The target is a DUF1579 domain-containing protein from Pedobacter sp., possibly a single domain of it. Its site combines strands rich in aromatic side chains with loops that carry both hydrophobic and acidic residues, and the binder is a 120-residue nanobody. Nothing here is measured: every structure is a model, and every verdict on binding comes from a prediction about the interface.

Target sequence: MEAEVTMLFDGRFLKYDYQSSLNGKLFQGQMIWAYDLGNEKCQCSWVDTFHMGTGILHSEGQATANGFVVTGSYGWIGIDEPWGWRTELEINGDNQFTVTAYNISPQGEEAKATETIYLRKS

Starting nanobody: DVQLVESGGGLVQAGGSLGLSCAASGTISRFNIMGWYRQAPGKQREMVATSSPSGKANYADSAKGRFTISRDNAKNTVYLQMNSLKPEDTAVYYCNYLIILGPRLGDNYWGQGTQVTVSS

This is the structural model for those sequences.
Amino acid sequence: MEAEVTMLFDGRFLKYDYQSSLNGKLFQGQMIWAYDLGNEKCQCSWVDTFHMGTGILHSEGQATANGFVVTGSYGWIGIDEPWGWRTELEINGDNQFTVTAYNISPQGEEAKATETIYLRKS
Amino acid sequence: DVQLVESGGGLVQAGGSLGLSCAASGTISRFNIMGWYRQAPGKQREMVATSSPSGKANYADSAKGRFTISRDNAKNTVYLQMNSLKPEDTAVYYCNYLIILGPRLGDNYWGQGTQVTVSS
């Protein structure tokens, strides 16, 4: 599956667009990544027609040596107990980066939910 | 694939009690929510109670104070203790197993249902 990374507004934000499929159904997603200089935090807003339905997940975190780690929380109707979603972006060199997401239970147990390795085409 | 087996339904007089049980087997996930739903004739299926893996529970208004959901994670089993039963509690009760795959994405599995009938 292919993605496009675009710098926005003189490089203030990074937009990450993608299209994929599951069981023959196409879905799309978008992340807006930012580093908030005033609060010294990485931020990401995520929409996805499959994983997020009509919701927006807001996540915050920190830069790492080779990328970013951000975490957001979400709830389910009828359950008064938040779940976690961590997204990691790792630059693996000039031509590769990896986006990995983890589902986090309220007790802190984690499972890898997605992992996508992106290779530079040209 | 998750398979669910309910038991404990039956006929009881108003004011009485019943306990329901549901055991899950197959592709079990630690990232689940189990629950009980019910459907009376001519009505839509409605939530009665749900329980997270930690045992945190949520109840429909109609169930609060009368019904208690609990679970045994080692047996992958959820229970519903129903007290002070009323004729309006008459319904088929369904066990639900929801695997949480993402913030708005999950897989639901349903049992066959067990009939609860409360006579006046």

Numbering runs sequentially along each chain, without an antibody scheme. Mutations always refer to the binder, and each step is compared with the running best, initially the starting nanobody.

The first step is F31R/T50M. F31 in CDR1 rests against target W83, N103, I104, S105, E109, E110 and A111, while T50 in CDR2 only grazes target G78. The pair is computed to be strongly unfavorable, and no reliable pose emerges. Losing the broadly packed ring is a plausible cause, but the two mutations cannot be separated.

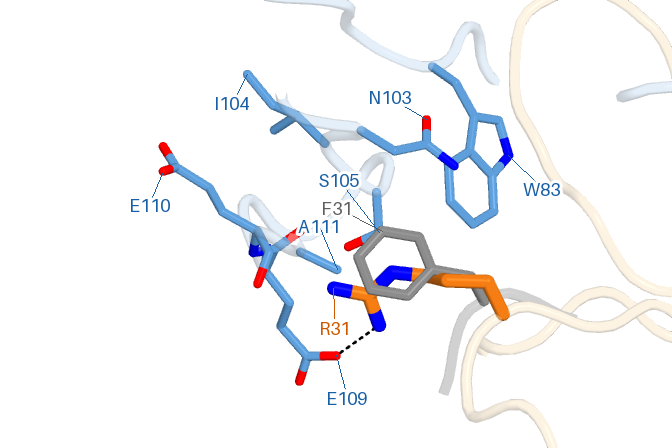
F31R beside target W83, N103, E109 and A111, with the old side chain gray, the new one orange and the target's residues blue. Each close-up shows one of several predicted models, with close polar atoms joined by dashes; only those that persist from model to model count as bonds in the text.

P103W alters a CDR3 proline that sits against target W46, M52, Y74 and W85. The computed effect is very unfavorable, leaving the binder without a dependable placement. Tryptophan may not fit among these large side chains, and it also lacks proline's restraint on the backbone.

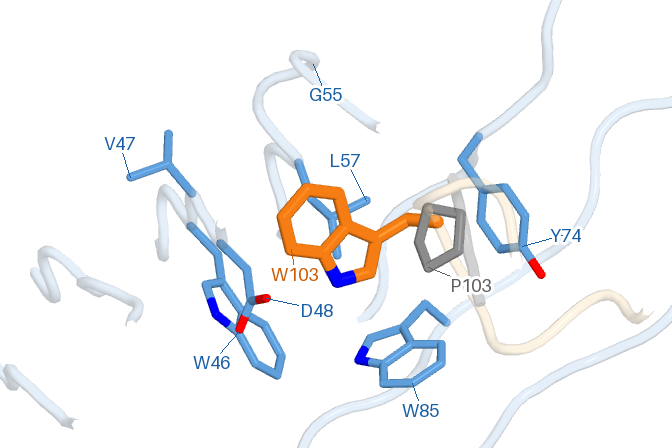
P103W with target W46, L57, Y74 and W85.

K56Y replaces a CDR2 lysine lying against target D80 and E81. It is computed to be neutral and is not kept. Tyrosine touches the same two residues, which suggests that the positive charge is dispensable in this background.

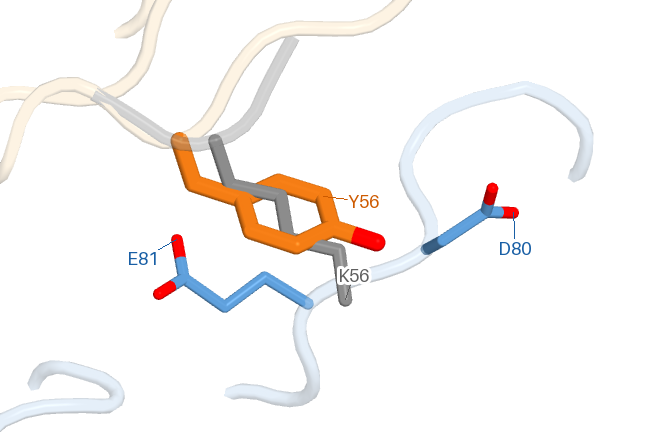
K56Y with target D80 and E81.

In CDR3, L101R changes a leucine that only brushes target W85, N103 and A113. This is computed to be favorable and becomes the running best. Arginine is just as peripheral, adding a faint touch on target Y74. Binder R104 now packs against target H51 but loses its backbone hydrogen bond to it, and binder F31 and K56 lose contact with target N103 and D80, respectively. These shifts do not explain the gain, though a positive charge may suit the acidic site.

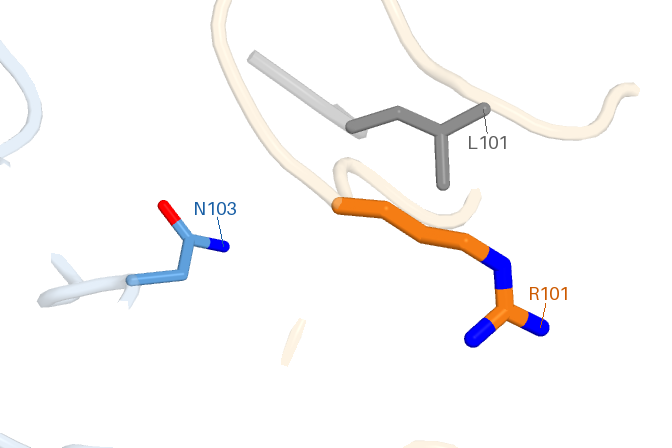
L101R with target N103.

Next comes R30K/P53R. R30 in CDR1 forms a salt bridge with target E109 and a hydrogen bond to the backbone of E110, while P53 in CDR2 has no persistent contact in the running best. Together they are computed to be favorable, and both are carried forward. K30 merely leans on target E109, whereas R53 takes up a salt bridge with it and hydrogen bonds to Q107, which binder S54 no longer touches. Reaching these polar residues from CDR2 may be the advantage, but neither mutation is tested alone.

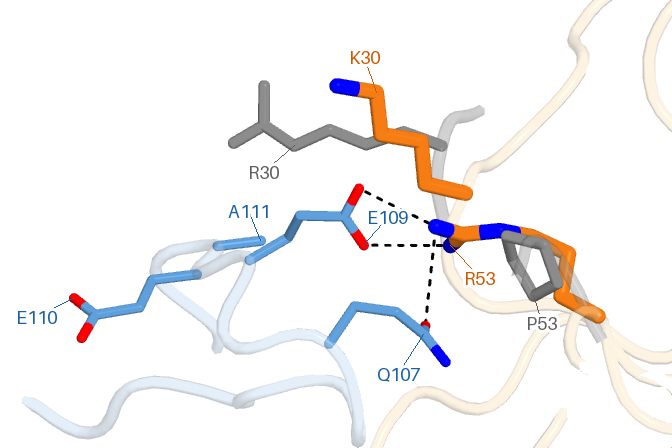
R30K/P53R with target Q107, E109, E110 and A111.

L98Y swaps a CDR3 leucine that lies on target W76. The prediction is essentially unchanged, so leucine stays. Tyrosine covers the same tryptophan, and elsewhere small gains and losses of contact appear to offset each other. Either side chain seems to supply enough hydrophobic surface.

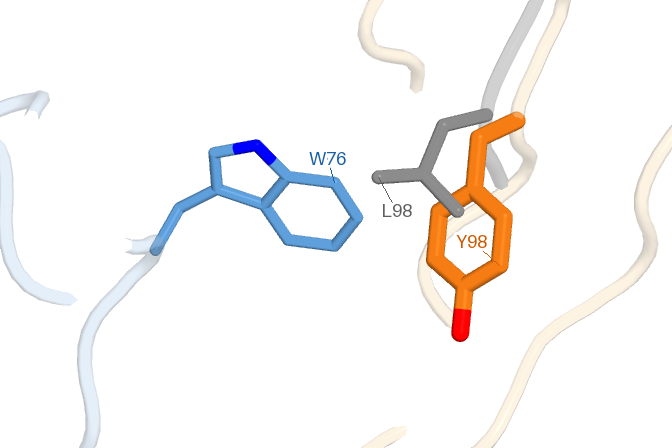
L98Y with target W76.

R53K exchanges the CDR2 arginine that links target Q107 and E109. The exchange is computed to be unfavorable and is dropped. Lysine keeps the salt bridge with E109 but loses the hydrogen bond to Q107. Charge alone is apparently not the whole contribution, and arginine's broad guanidinium group is probably better at serving two partners.

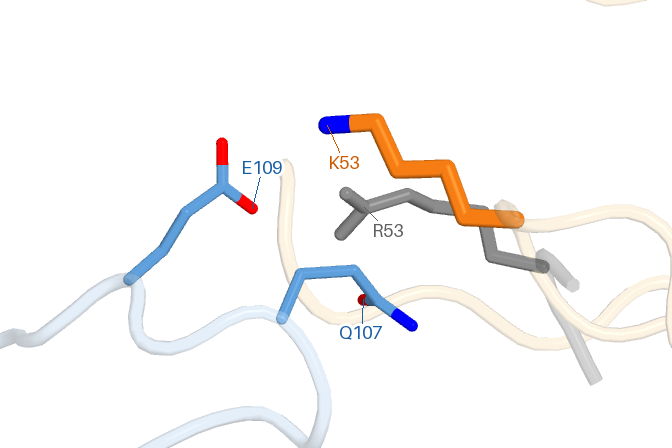
R53K with target Q107 and E109.

With F31T, the residue replaced is the CDR1 phenylalanine spanning target W83, N103, S105, E109, E110 and A111. The result is computed to be strongly unfavorable, and the model cannot settle on a pose. This time position 31 changes alone, supporting the inference that the patch needs a large hydrophobic ring.

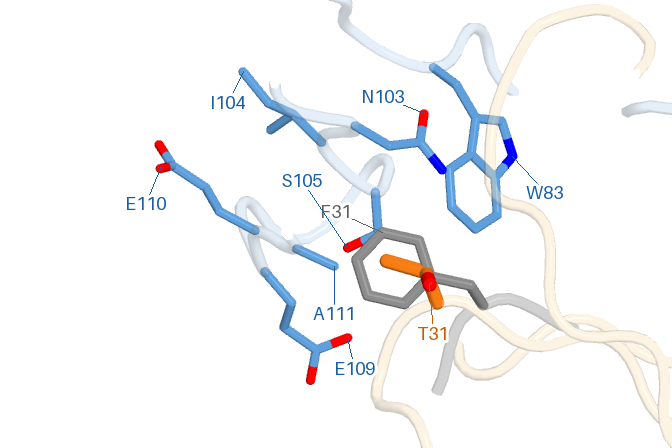
F31T with target W83, N103, S105, E109 and A111.

S52N lengthens a CDR2 serine that hydrogen bonds to target E81. It is computed to be unfavorable, and serine is retained. Asparagine still bonds to E81, but binder R53 and S54 lose their hydrogen bonds to target Q107 and E81, and binder N58 leaves target G78. The larger side chain probably disturbs the fit of its neighbors.

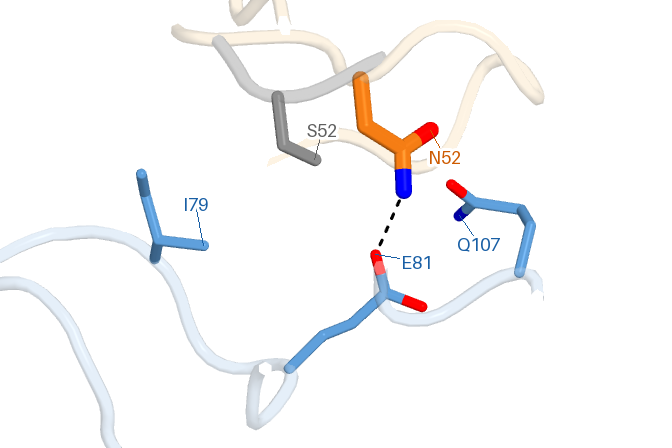
S52N with target I79, E81 and Q107.

P103Y returns to the CDR3 proline set against target W46, M52, Y74 and W85. The computed outcome is sharply unfavorable, with no trustworthy complex. As with tryptophan, an aromatic ring seems unable to reproduce proline's compact shape or its hold on the loop.

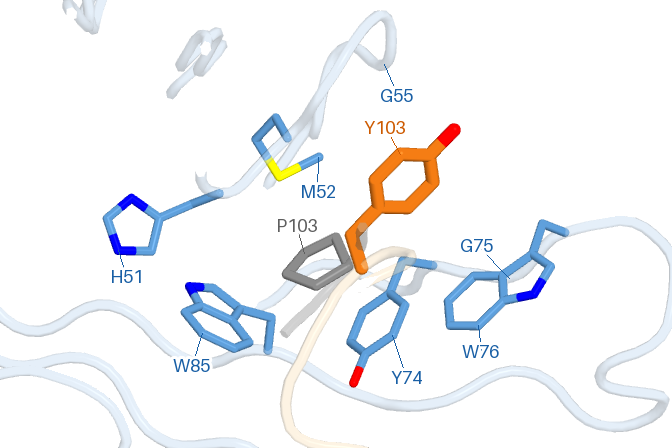
P103Y with target H51, M52, Y74 and W85.

S54P replaces the other CDR2 serine that hydrogen bonds to target E81. The mutation is computed to be unfavorable and is set aside. Proline makes no lasting contact, and binder R53 shifts its salt bridge from target E109 to E81 and loses its hydrogen bond to Q107. The serine hydroxyl likely helps hold this polar network in place.

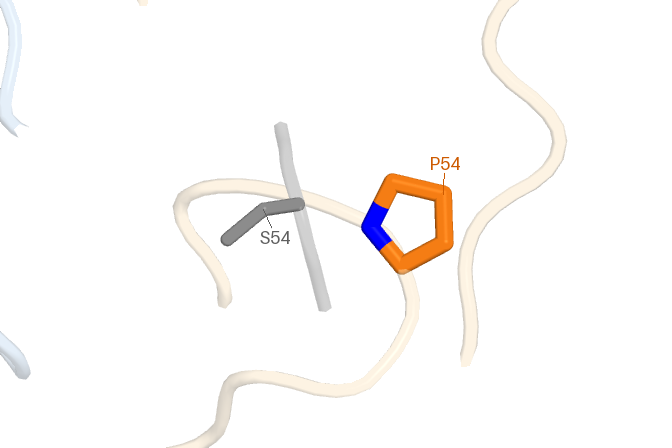
S54P, with the old binder overlaid on the new pose and no target residue near enough to draw.

I100V trims a CDR3 isoleucine that packs against target Y74, W76 and W83 and hydrogen bonds through its backbone to target N103. Computed to be favorable, it joins the running best. Valine preserves all of these contacts, and binder R53 gains packing against target Q107. One carbon fewer may let the loop seat more comfortably, though the contacts leave the reason open.

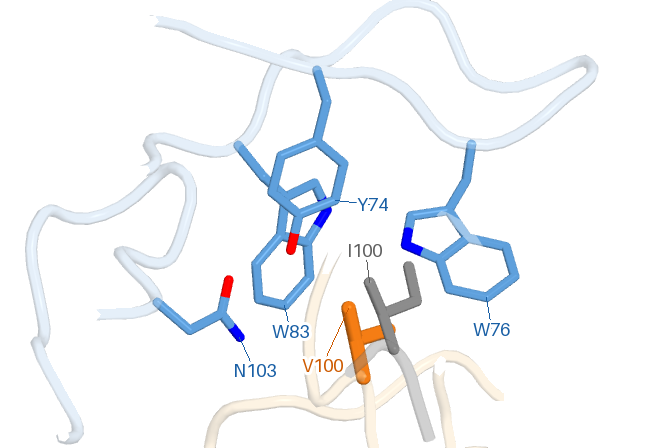
I100V with target Y74, W76, W83 and N103.

P103V changes the CDR3 proline, which now touches target H51 as well as W46, M52, Y74 and W85. This is computed to be heavily unfavorable, and no credible pose remains. Valine is hydrophobic and close to proline in size, so excess bulk cannot account for every result here. Proline's ring shape and backbone constraint are the likelier requirement.

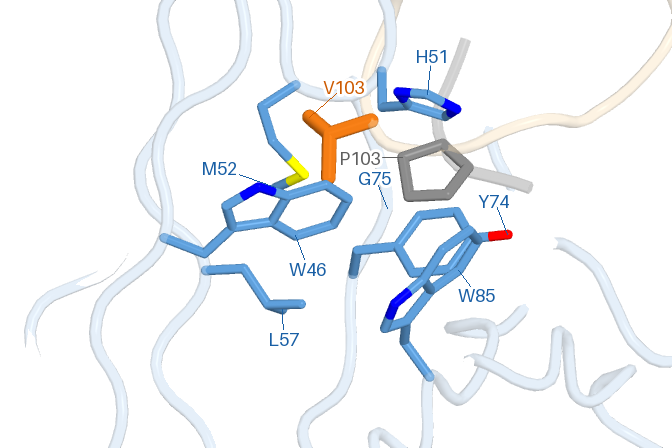
P103V with target W46, H51, M52, Y74 and W85.

K30T/P103T combines a change to the CDR1 lysine resting on target E109 with another to that same proline. The combination is computed to be very unfavorable, and the binder's position becomes uncertain. Earlier single mutations make the proline the likely cause, leaving the effect of K30T unknown.

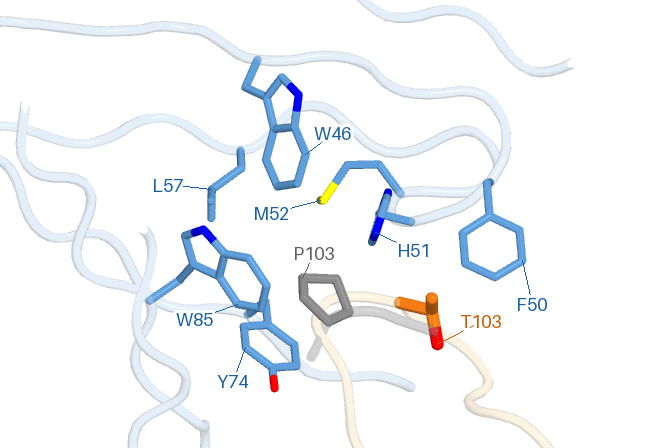
P103T with target W46, H51, M52, Y74 and W85.

K56Y is tried in the current background, where the lysine contacts only target E81. Here it is computed to be unfavorable, so lysine stays. Tyrosine lies against target I79 and D80 and no longer meets E81. Since the earlier, neutral tyrosine kept that contact, staying against E81 may matter more than the charge itself.

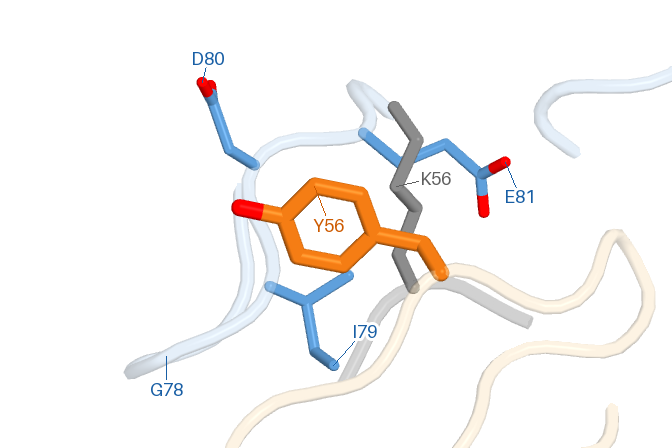
K56Y with target G78, I79, D80 and E81.

In I33L/G102N, the CDR1 isoleucine packs on target W76 and I79, and the CDR3 glycine lightly touches target Y74, W76, W85 and N103. The step is computed to be strongly unfavorable. L33 keeps only target I79, while N102 contacts target H51 and W85 and makes a backbone hydrogen bond to Y74. CDR3 gains other backbone hydrogen bonds too, but binder L98 leaves target W76 and binder P103 leaves H51. The new bonds apparently do not compensate for disturbed packing, and either mutation could be responsible.

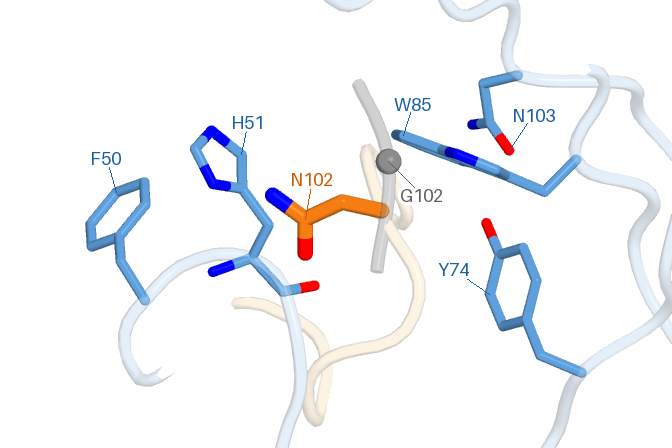
G102N with target F50, H51, Y74, W85 and N103.

S54F puts a ring in place of the CDR2 serine bonded to target E81. The change is computed to be highly unfavorable. Phenylalanine packs against target Q107, while binder R53 loses its contacts with that residue and binder I33 loses target W76. Like proline, it cannot supply the hydroxyl's hydrogen bond, and its bulk may also crowd out the arginine.

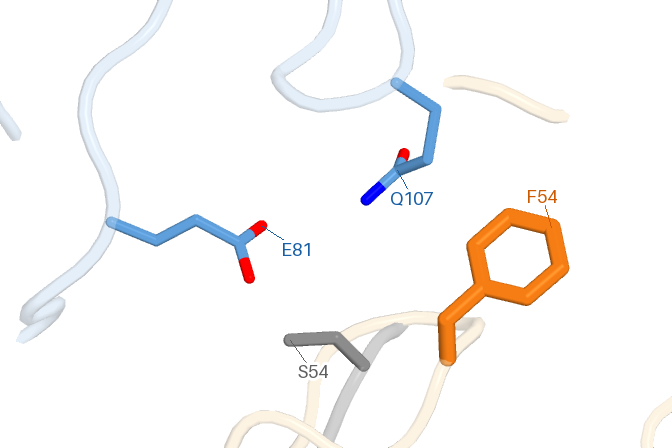
S54F with target E81 and Q107.

F31L/P103H changes both the CDR1 phenylalanine on target W83, N103, E109, E110 and A111 and the CDR3 proline on target W46, H51, M52, Y74 and W85. It is computed to be severely unfavorable, with no convincing pose. Both positions have proved sensitive, so this does not show whether leucine alone could replace the phenylalanine.

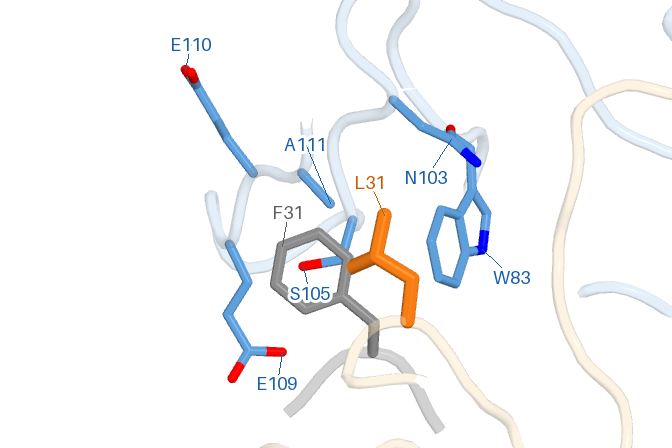
F31L with target W83, N103, E109, E110 and A111.

The best design overall is R30K/P53R/I100V/L101R. Its modelled interface is confident, and its predicted binding is far more favorable than that of the starting nanobody.

Final nanobody: DVQLVESGGGLVQAGGSLGLSCAASGTISKFNIMGWYRQAPGKQREMVATSSRSGKANYADSAKGRFTISRDNAKNTVYLQMNSLKPEDTAVYYCNYLIVRGPRLGDNYWGQGTQVTVSS

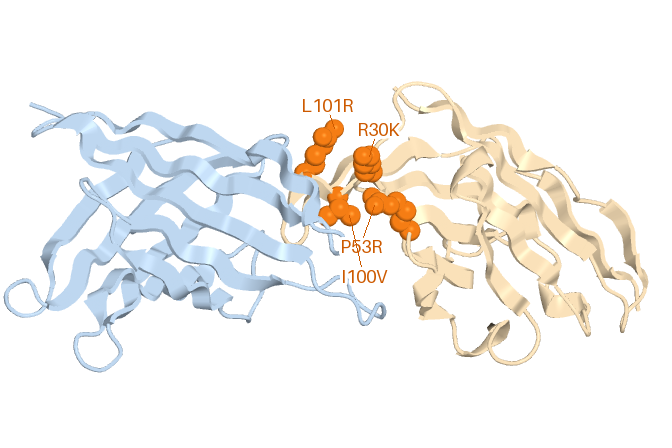
The final complex, with the target pale blue, the binder pale orange and the side chains that differ from the start as orange spheres.

Against this target, the predictions favor close-fitting hydrophobic residues on the aromatic surface: binder P103 against target W46, M52, Y74 and W85, binder F31 across target W83 and A111, and valine over isoleucine at binder position 100, against target Y74, W76 and W83. Binder position 98 accepts leucine or tyrosine on target W76. At the polar edge, they favor binder R53 reaching target Q107 and E109, with the small binder serines 52 and 54 bonding to target E81 and binder K56 alongside. Arginine is also preferred to leucine at binder position 101, despite little direct contact. They argue against replacing the binder's P103 or F31, enlarging either serine, putting proline at 54, shortening R53 to lysine, or making I33L/G102N together.